Mutating a minibinder against a SocA-like Panacea domain protein

A tryptophan projecting from a helix was the most distinctive residue of the site on the target, an antitoxin SocA-like Panacea domain-containing protein from Pseudomonadota. The binder had 67 residues. All structures and outcomes here were computed, and none came from an assay.

Target: MFSEHKVSQMAGYFLSLCEGNSMPHLKLMKLLYLADRKSLDEYGFPISGDSVVAMPHGPVLSMTLDFINGAAKSSSGGWESWISDRSNHRVSLRSSSHTRGDFDELSDIDIDILDEIWIQFKDMGRWDIRDYTHDNCPEWEDPKGSSMPIPFRKIFEALGKSRQEAVALEARIEDEVAIEGVFARL

Starting binder: MKEFAAQFSDANTTSEMIDILEKILFDAEEQGEKSIARQAKRIVNKFDDGEDEAGLKALRALVAEVL

The two are predicted to dock like this:
Amino acid sequence: MFSEHKVSQMAGYFLSLCEGNSMPHLKLMKLLYLADRKSLDEYGFPISGDSVVAMPHGPVLSMTLDFINGAAKSSSGGWESWISDRSNHRVSLRSSSHTRGDFDELSDIDIDILDEIWIQFKDMGRWDIRDYTHDNCPEWEDPKGSSMPIPFRKIFEALGKSRQEAVALEARIEDEVAIEGVFARL
Amino acid sequence: MKEFAAQFSDANTTSEMIDILEKILFDAEEQGEKSIARQAKRIVNKFDDGEDEAGLKALRALVAEVL
Repeated sequence: MFSEHKVSQMAGYFLSLCEGNSMPHLKLMKLLYLADRKSLDEYGFPISGDSVVAMPHGPVLSMTLDFINGAAKSSSGGWESWISDRSNHRVSLRSSSHTRGDFDELSDIDIDILDEIWIQFKDMGRWDIRDYTHDNCPEWEDPKGSSMPIPFRKIFEALGKSRQEAVALEARIEDEVAIEGVFARL
Repeated sequence: MKEFAAQFSDANTTSEMIDILEKILFDAEEQGEKSIARQAKRIVNKFDDGEDEAGLKALRALVAEVL
């Protein structure tokens, strides 16, 4: 299930690791995608709960892209509380002073994943990390100027799961969304 | 490529320079010009790292090369 608060804190965490608490928005999007991809690999669920779309410049998190573009209304304590409006192709962290306890939507496992992604990609420029996703994320296919959904089963297959395993793992994610929907109606 | 020269002469900010570099990059990728594409990406990285003087020098050289 998508969590604006969770993805806002994922983004805030990455920005807090940058000198100047700022980075290109394209790079931020790729770090967020790659973090969710690693969580899918290790735990079978995305950290953010977002869905994935193939765009010409690589995979993106669908709802998160709307927040980066200013196309979605932010909730209290959500995206706009953490992340600045885009300026000069960059986004910035709104507050420069954070402790671990401020990231209360992120588990210690989530933080470990974010740290591993940061270590791997921190020194790549925005177009270098885009190229990485083109070359190393087989789930991405060039949509030729449009966009296409990337179902979770394609991501699991790209991560080395059999088709049967990938379908079962995707069904588990869908079951969790359905279960949350039932409880929301109680 | 003459249009890139005109756009470059009108550019006044780092954001405008990056816009020109992205046009060069995407055109080079469409044309299969891998060396030009690589150079464009490296120059964007220089601007991202705050190396504005080196970035501008490299951009001028790249524009001259594609003319």

That tryptophan, W127, shared its helix with R126, D128, R130 and D131, while target residues H57, N88, H89 and R90 completed the main surface. The binder faced it with helices 2 and 3. Each mutant was compared with the parent sequence, meaning the best design up to then.

Per the model, binding after S15K, E22G, F26V and E29Q moved sharply downward, and no reliable complex emerged. On binder helix 2, S15 had rested against target N88, E22 had hydrogen-bonded to W127, F26 had packed against H57 and W127, and E29 had formed a salt bridge with R130. Glycine and valine offer less packing surface and glutamine has no charge, so several losses may have added up.

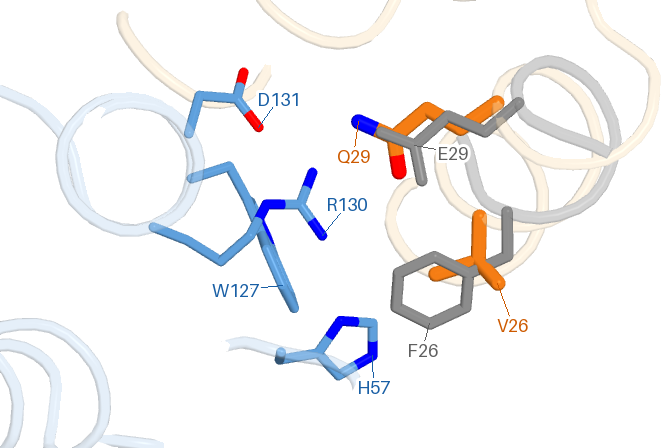
F26V and E29Q, overlaid on the parent pose, near target H57, W127, R130 and D131, with old side chains gray, new ones orange and target residues blue. Each close-up shows one of several predicted models, with close polar atoms joined by dashes; the description keeps to bonds found in a majority of the models.

The I18L/V44A mutant was expected to bind about as well as the parent sequence, which was retained. I18, on helix 2, had grazed target R126, whereas leucine packed against H89. V44, on helix 3, had brushed R126 and W127, and alanine brushed only W127. The binder's S15 backbone gained a hydrogen bond to H89 while E22 lost its bond to W127, perhaps an even trade.

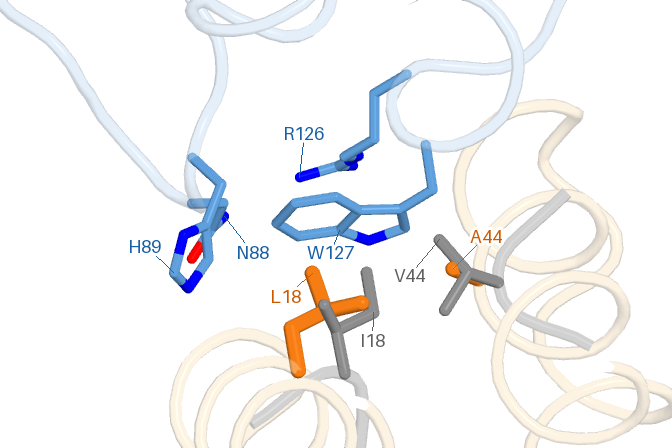
I18L and V44A with target N88, H89, R126 and W127.

Variant F26W/N45Y showed a large loss in predicted affinity and could not be placed with confidence. F26 had lain against target H57 and W127, and N45, on helix 3, had hydrogen-bonded to D128. Both replacements were bulkier, and either may have crowded the interface.

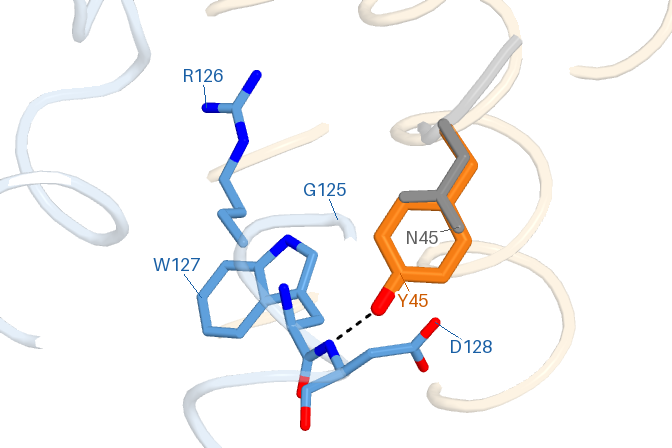
N45Y with target G125, R126, W127 and D128.

The binder bearing E29W and D48E fell far short of the parent sequence in the model, leaving its position uncertain. Tryptophan could not replace the salt bridge from E29 to target R130. D48, on helix 3, had bridged R90 and R126. Glutamate kept the charge, but its extra carbon may have misplaced it between the arginines.

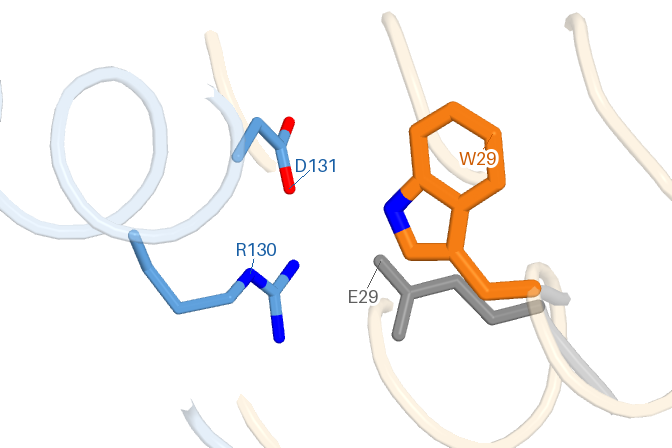
E29W, overlaid on the parent pose, with target R130 and D131.

E29D and K41E were predicted to render the binder much less potent at binding, with no dependable pose. K41, on helix 3, had packed against target W127 and paired with D131, so reversing its charge probably turned attraction into repulsion. The shorter aspartate at 29 may also have struggled to reach R130.

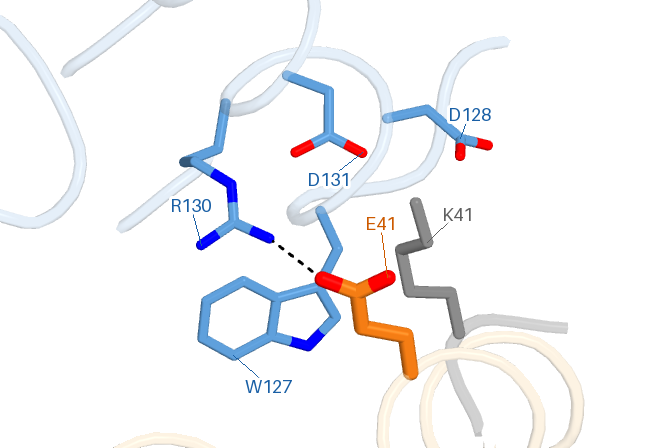
K41E with target W127, D128, R130 and D131.

Modelled binding after A11D and E65Q moved upward, and this mutant became the parent sequence. Position 11 lay in a binder loop and position 65 in helix 4. Neither touched the target consistently before or after, so their contacts did not explain the gain.

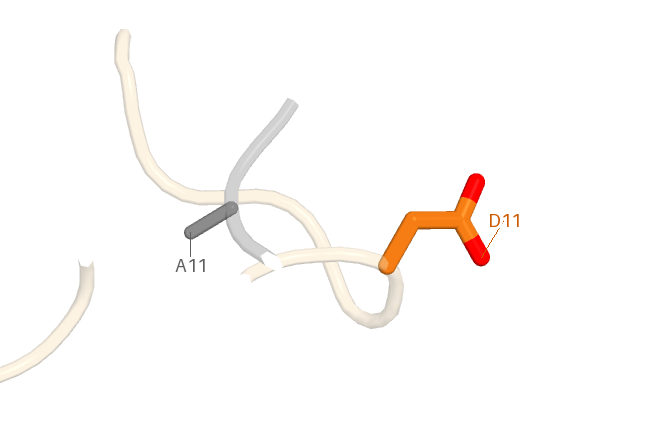
A11D, with the old binder overlaid on the new pose and no target residue close enough to draw.

The I18N/N45S mutant was expected to bind far less avidly than the parent sequence and had no trustworthy placement. Asparagine put a polar group where the hydrophobic I18 had grazed target R126. Serine, shorter than N45, may have been unable to keep the hydrogen bond to D128.

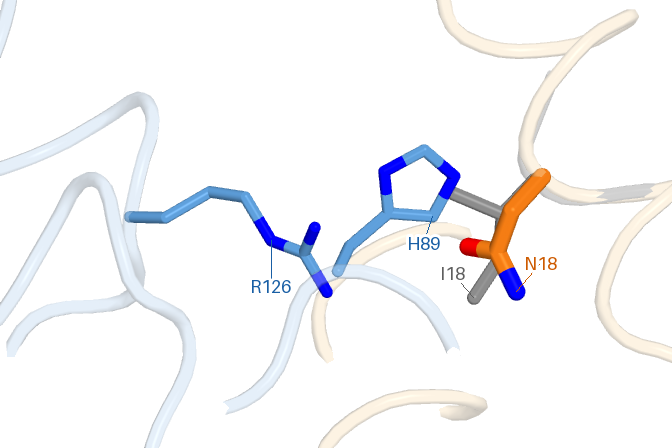
I18N, overlaid on the parent pose, with target H89 and R126.

Variant E22D/L67Q gave a gain in predicted affinity and was carried forward. In the parent sequence at this stage, E22 formed a salt bridge with target R126 as well as hydrogen-bonding to and packing against W127. Aspartate gave up the bridge but kept its hold on W127, suggesting that the bridge was dispensable. The terminal residue 67 stayed clear of the target, and neither mutation could be credited separately.

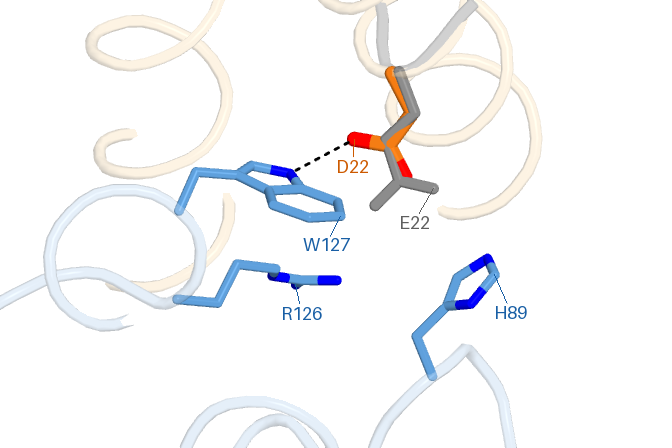
E22D with target H89, R126 and W127.

The binder bearing V63I and Q65K underperformed the parent sequence in the prediction. Both positions lay in helix 4 and made no lasting contact with the target in either design, leaving the decline unexplained.

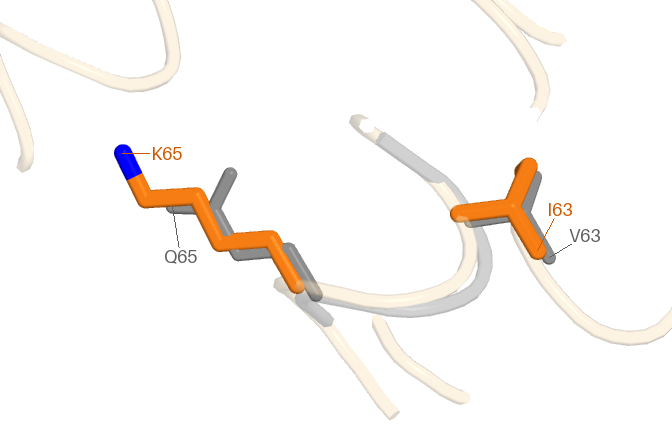
V63I and Q65K, with no target residue close enough to draw.

S15V and L25P were predicted to weaken binding greatly, and the model found no convincing complex. Valine replaced the small polar serine beside target N88. Proline took away the leucine that had packed against W127 and may also have distorted helix 2.

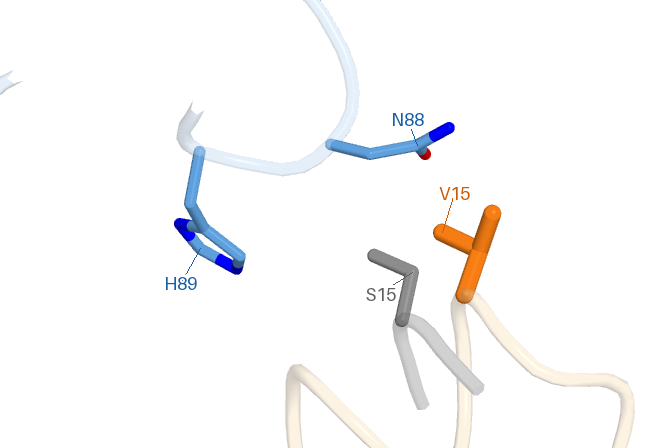
S15V, overlaid on the parent pose, with target N88 and H89.

Per the model, binding after D22E and V44I moved downward. Glutamate regained the salt bridge to target R126 and kept its contacts with W127. V44 had by now been packing against R126, whereas the larger isoleucine packed against W127 instead. Either the longer acid or this shift could have been responsible, but restoring a salt bridge was not enough to improve the mutant.

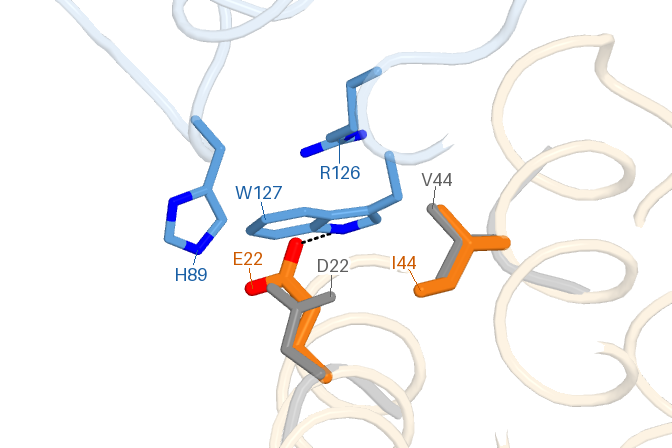
D22E and V44I with target H89, R126 and W127.

The D22E/E29Y/V44Y/D48E mutant was expected to bind much more weakly than the parent sequence, and its pose was unreliable. Tyrosines replaced the acid paired with target R130 and the compact valine against R126, while the aspartates facing W127 and the R90/R126 pair both grew longer. Lost charge and crowding were both plausible causes.

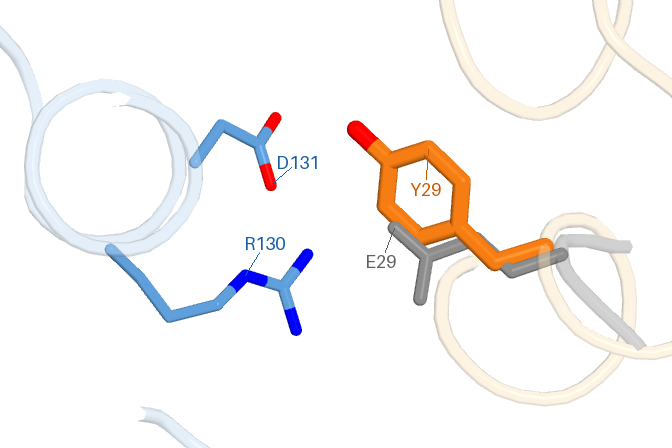
E29Y, overlaid on the parent pose, with target R130 and D131.

Variant D19G/N45D suffered a large loss in computed affinity, with no clear binding position. Glycine removed the helix 2 side chain that had hydrogen-bonded to target H89. Aspartate at 45 matched asparagine in size, but could not donate a hydrogen bond to D128 and would probably repel it.

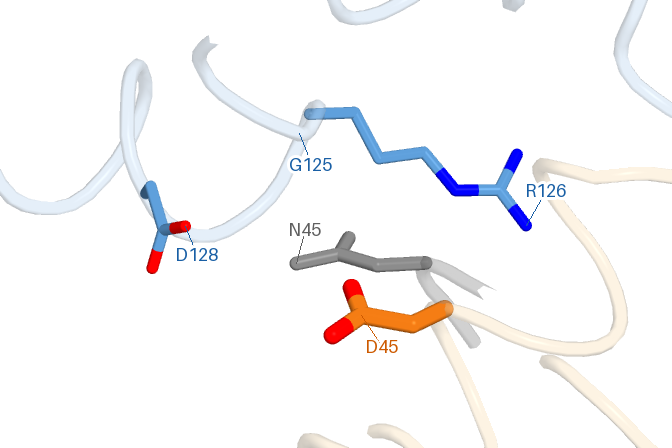
N45D with target G125, R126 and D128.

The binder bearing F26W and D48E did far worse than the parent sequence in the model and lacked a credible pose. Each mutation had already appeared in a poorly predicted mutant, though never alone. Both preserved the chemistry while adding size, hinting at a close fit against target H57 and W127, between R90 and R126, or both.

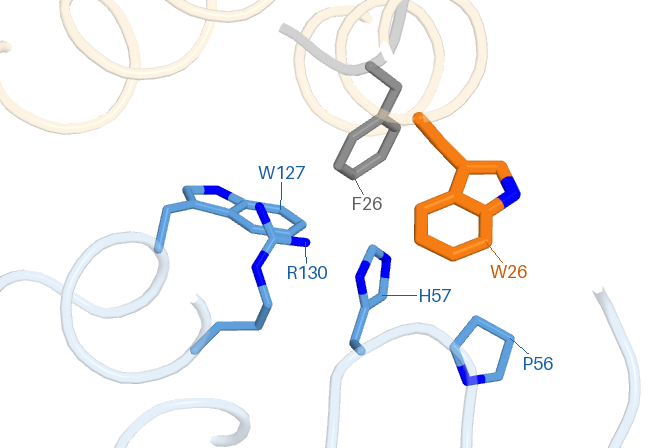
F26W with target P56, H57, W127 and R130.

N12Q, D22N, K23P and L59M were predicted to render the binder more potent at binding, and all were kept. Asparagine at 22 hydrogen-bonded to and packed against target W127 as aspartate had, so a negative charge appeared unnecessary there. Binder positions 12 (loop), 23 (helix 2) and 59 (helix 4) had no persistent target contacts. The contacts did not account for the gain, but a proline in helix 2 was evidently tolerated at this position.

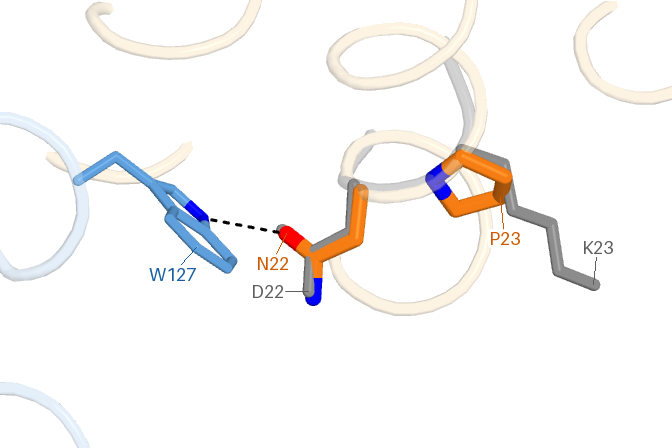
D22N and K23P with target W127.

Modelled binding after N45S and D48Q moved steeply downward, and no reliable complex remained. Serine again shortened the partner of target D128, and neutral glutamine could not form the salt bridges that D48 had made with R90 and R126. Helix 3 may thus have lost its grip at neighboring turns.

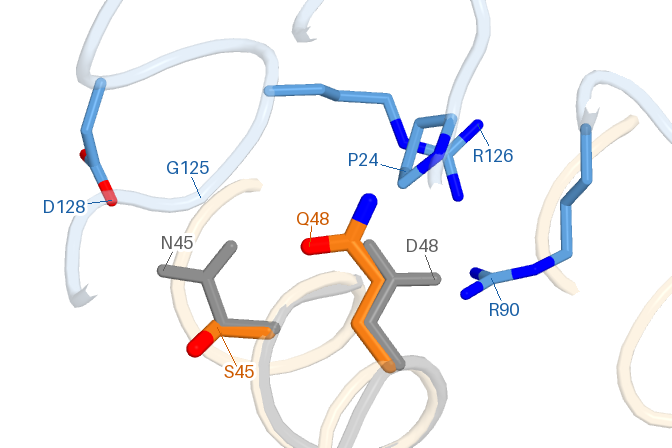
N45S and D48Q, overlaid on the parent pose, with target P24, R90, G125, R126 and D128.

The best design overall was the N12Q/D22N/K23P/L59M mutant, which also inherited A11D, E65Q and L67Q. Its interface was modelled with confidence, and it was predicted to bind far better than the starting binder.

Final binder: MKEFAAQFSDDQTTSEMIDILNPILFDAEEQGEKSIARQAKRIVNKFDDGEDEAGLKAMRALVAQVQ

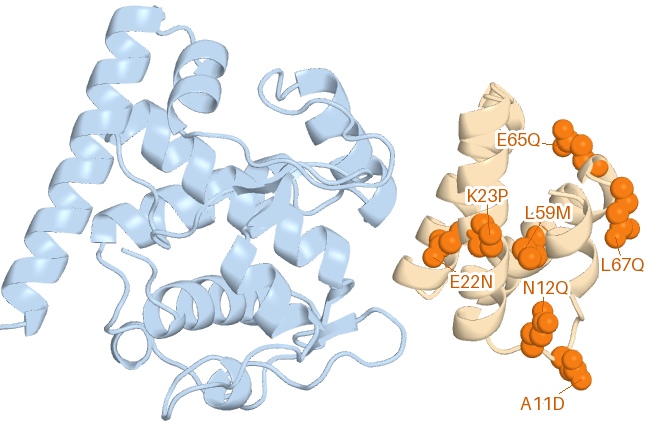
The final complex, with the target pale blue, the binder pale orange and side chains that differ from the start as orange spheres.

The predictions favored surrounding target W127 with the binder's L25, F26 and K41, plus a short hydrogen-bonding side chain at 22, either asparagine or aspartate. Around this core they favored matched charges: glutamate at 29 for R130, despite the nearby D131, lysine at 41 for D131, and aspartate at 48 for R90 and R126. Polar contacts came from S15 to target N88, D19 to H89 and N45 to D128, while a compact V44 rested against R126.

The predictions disfavored mutants with larger side chains at 26, 44 or 48, acids facing target D128 or D131, or replacements for L25, E29 or N45. Because mutations always came in groups, these preferences were inferences and no single substitution was isolated. Every predicted gain left the interface intact apart from modest changes at position 22.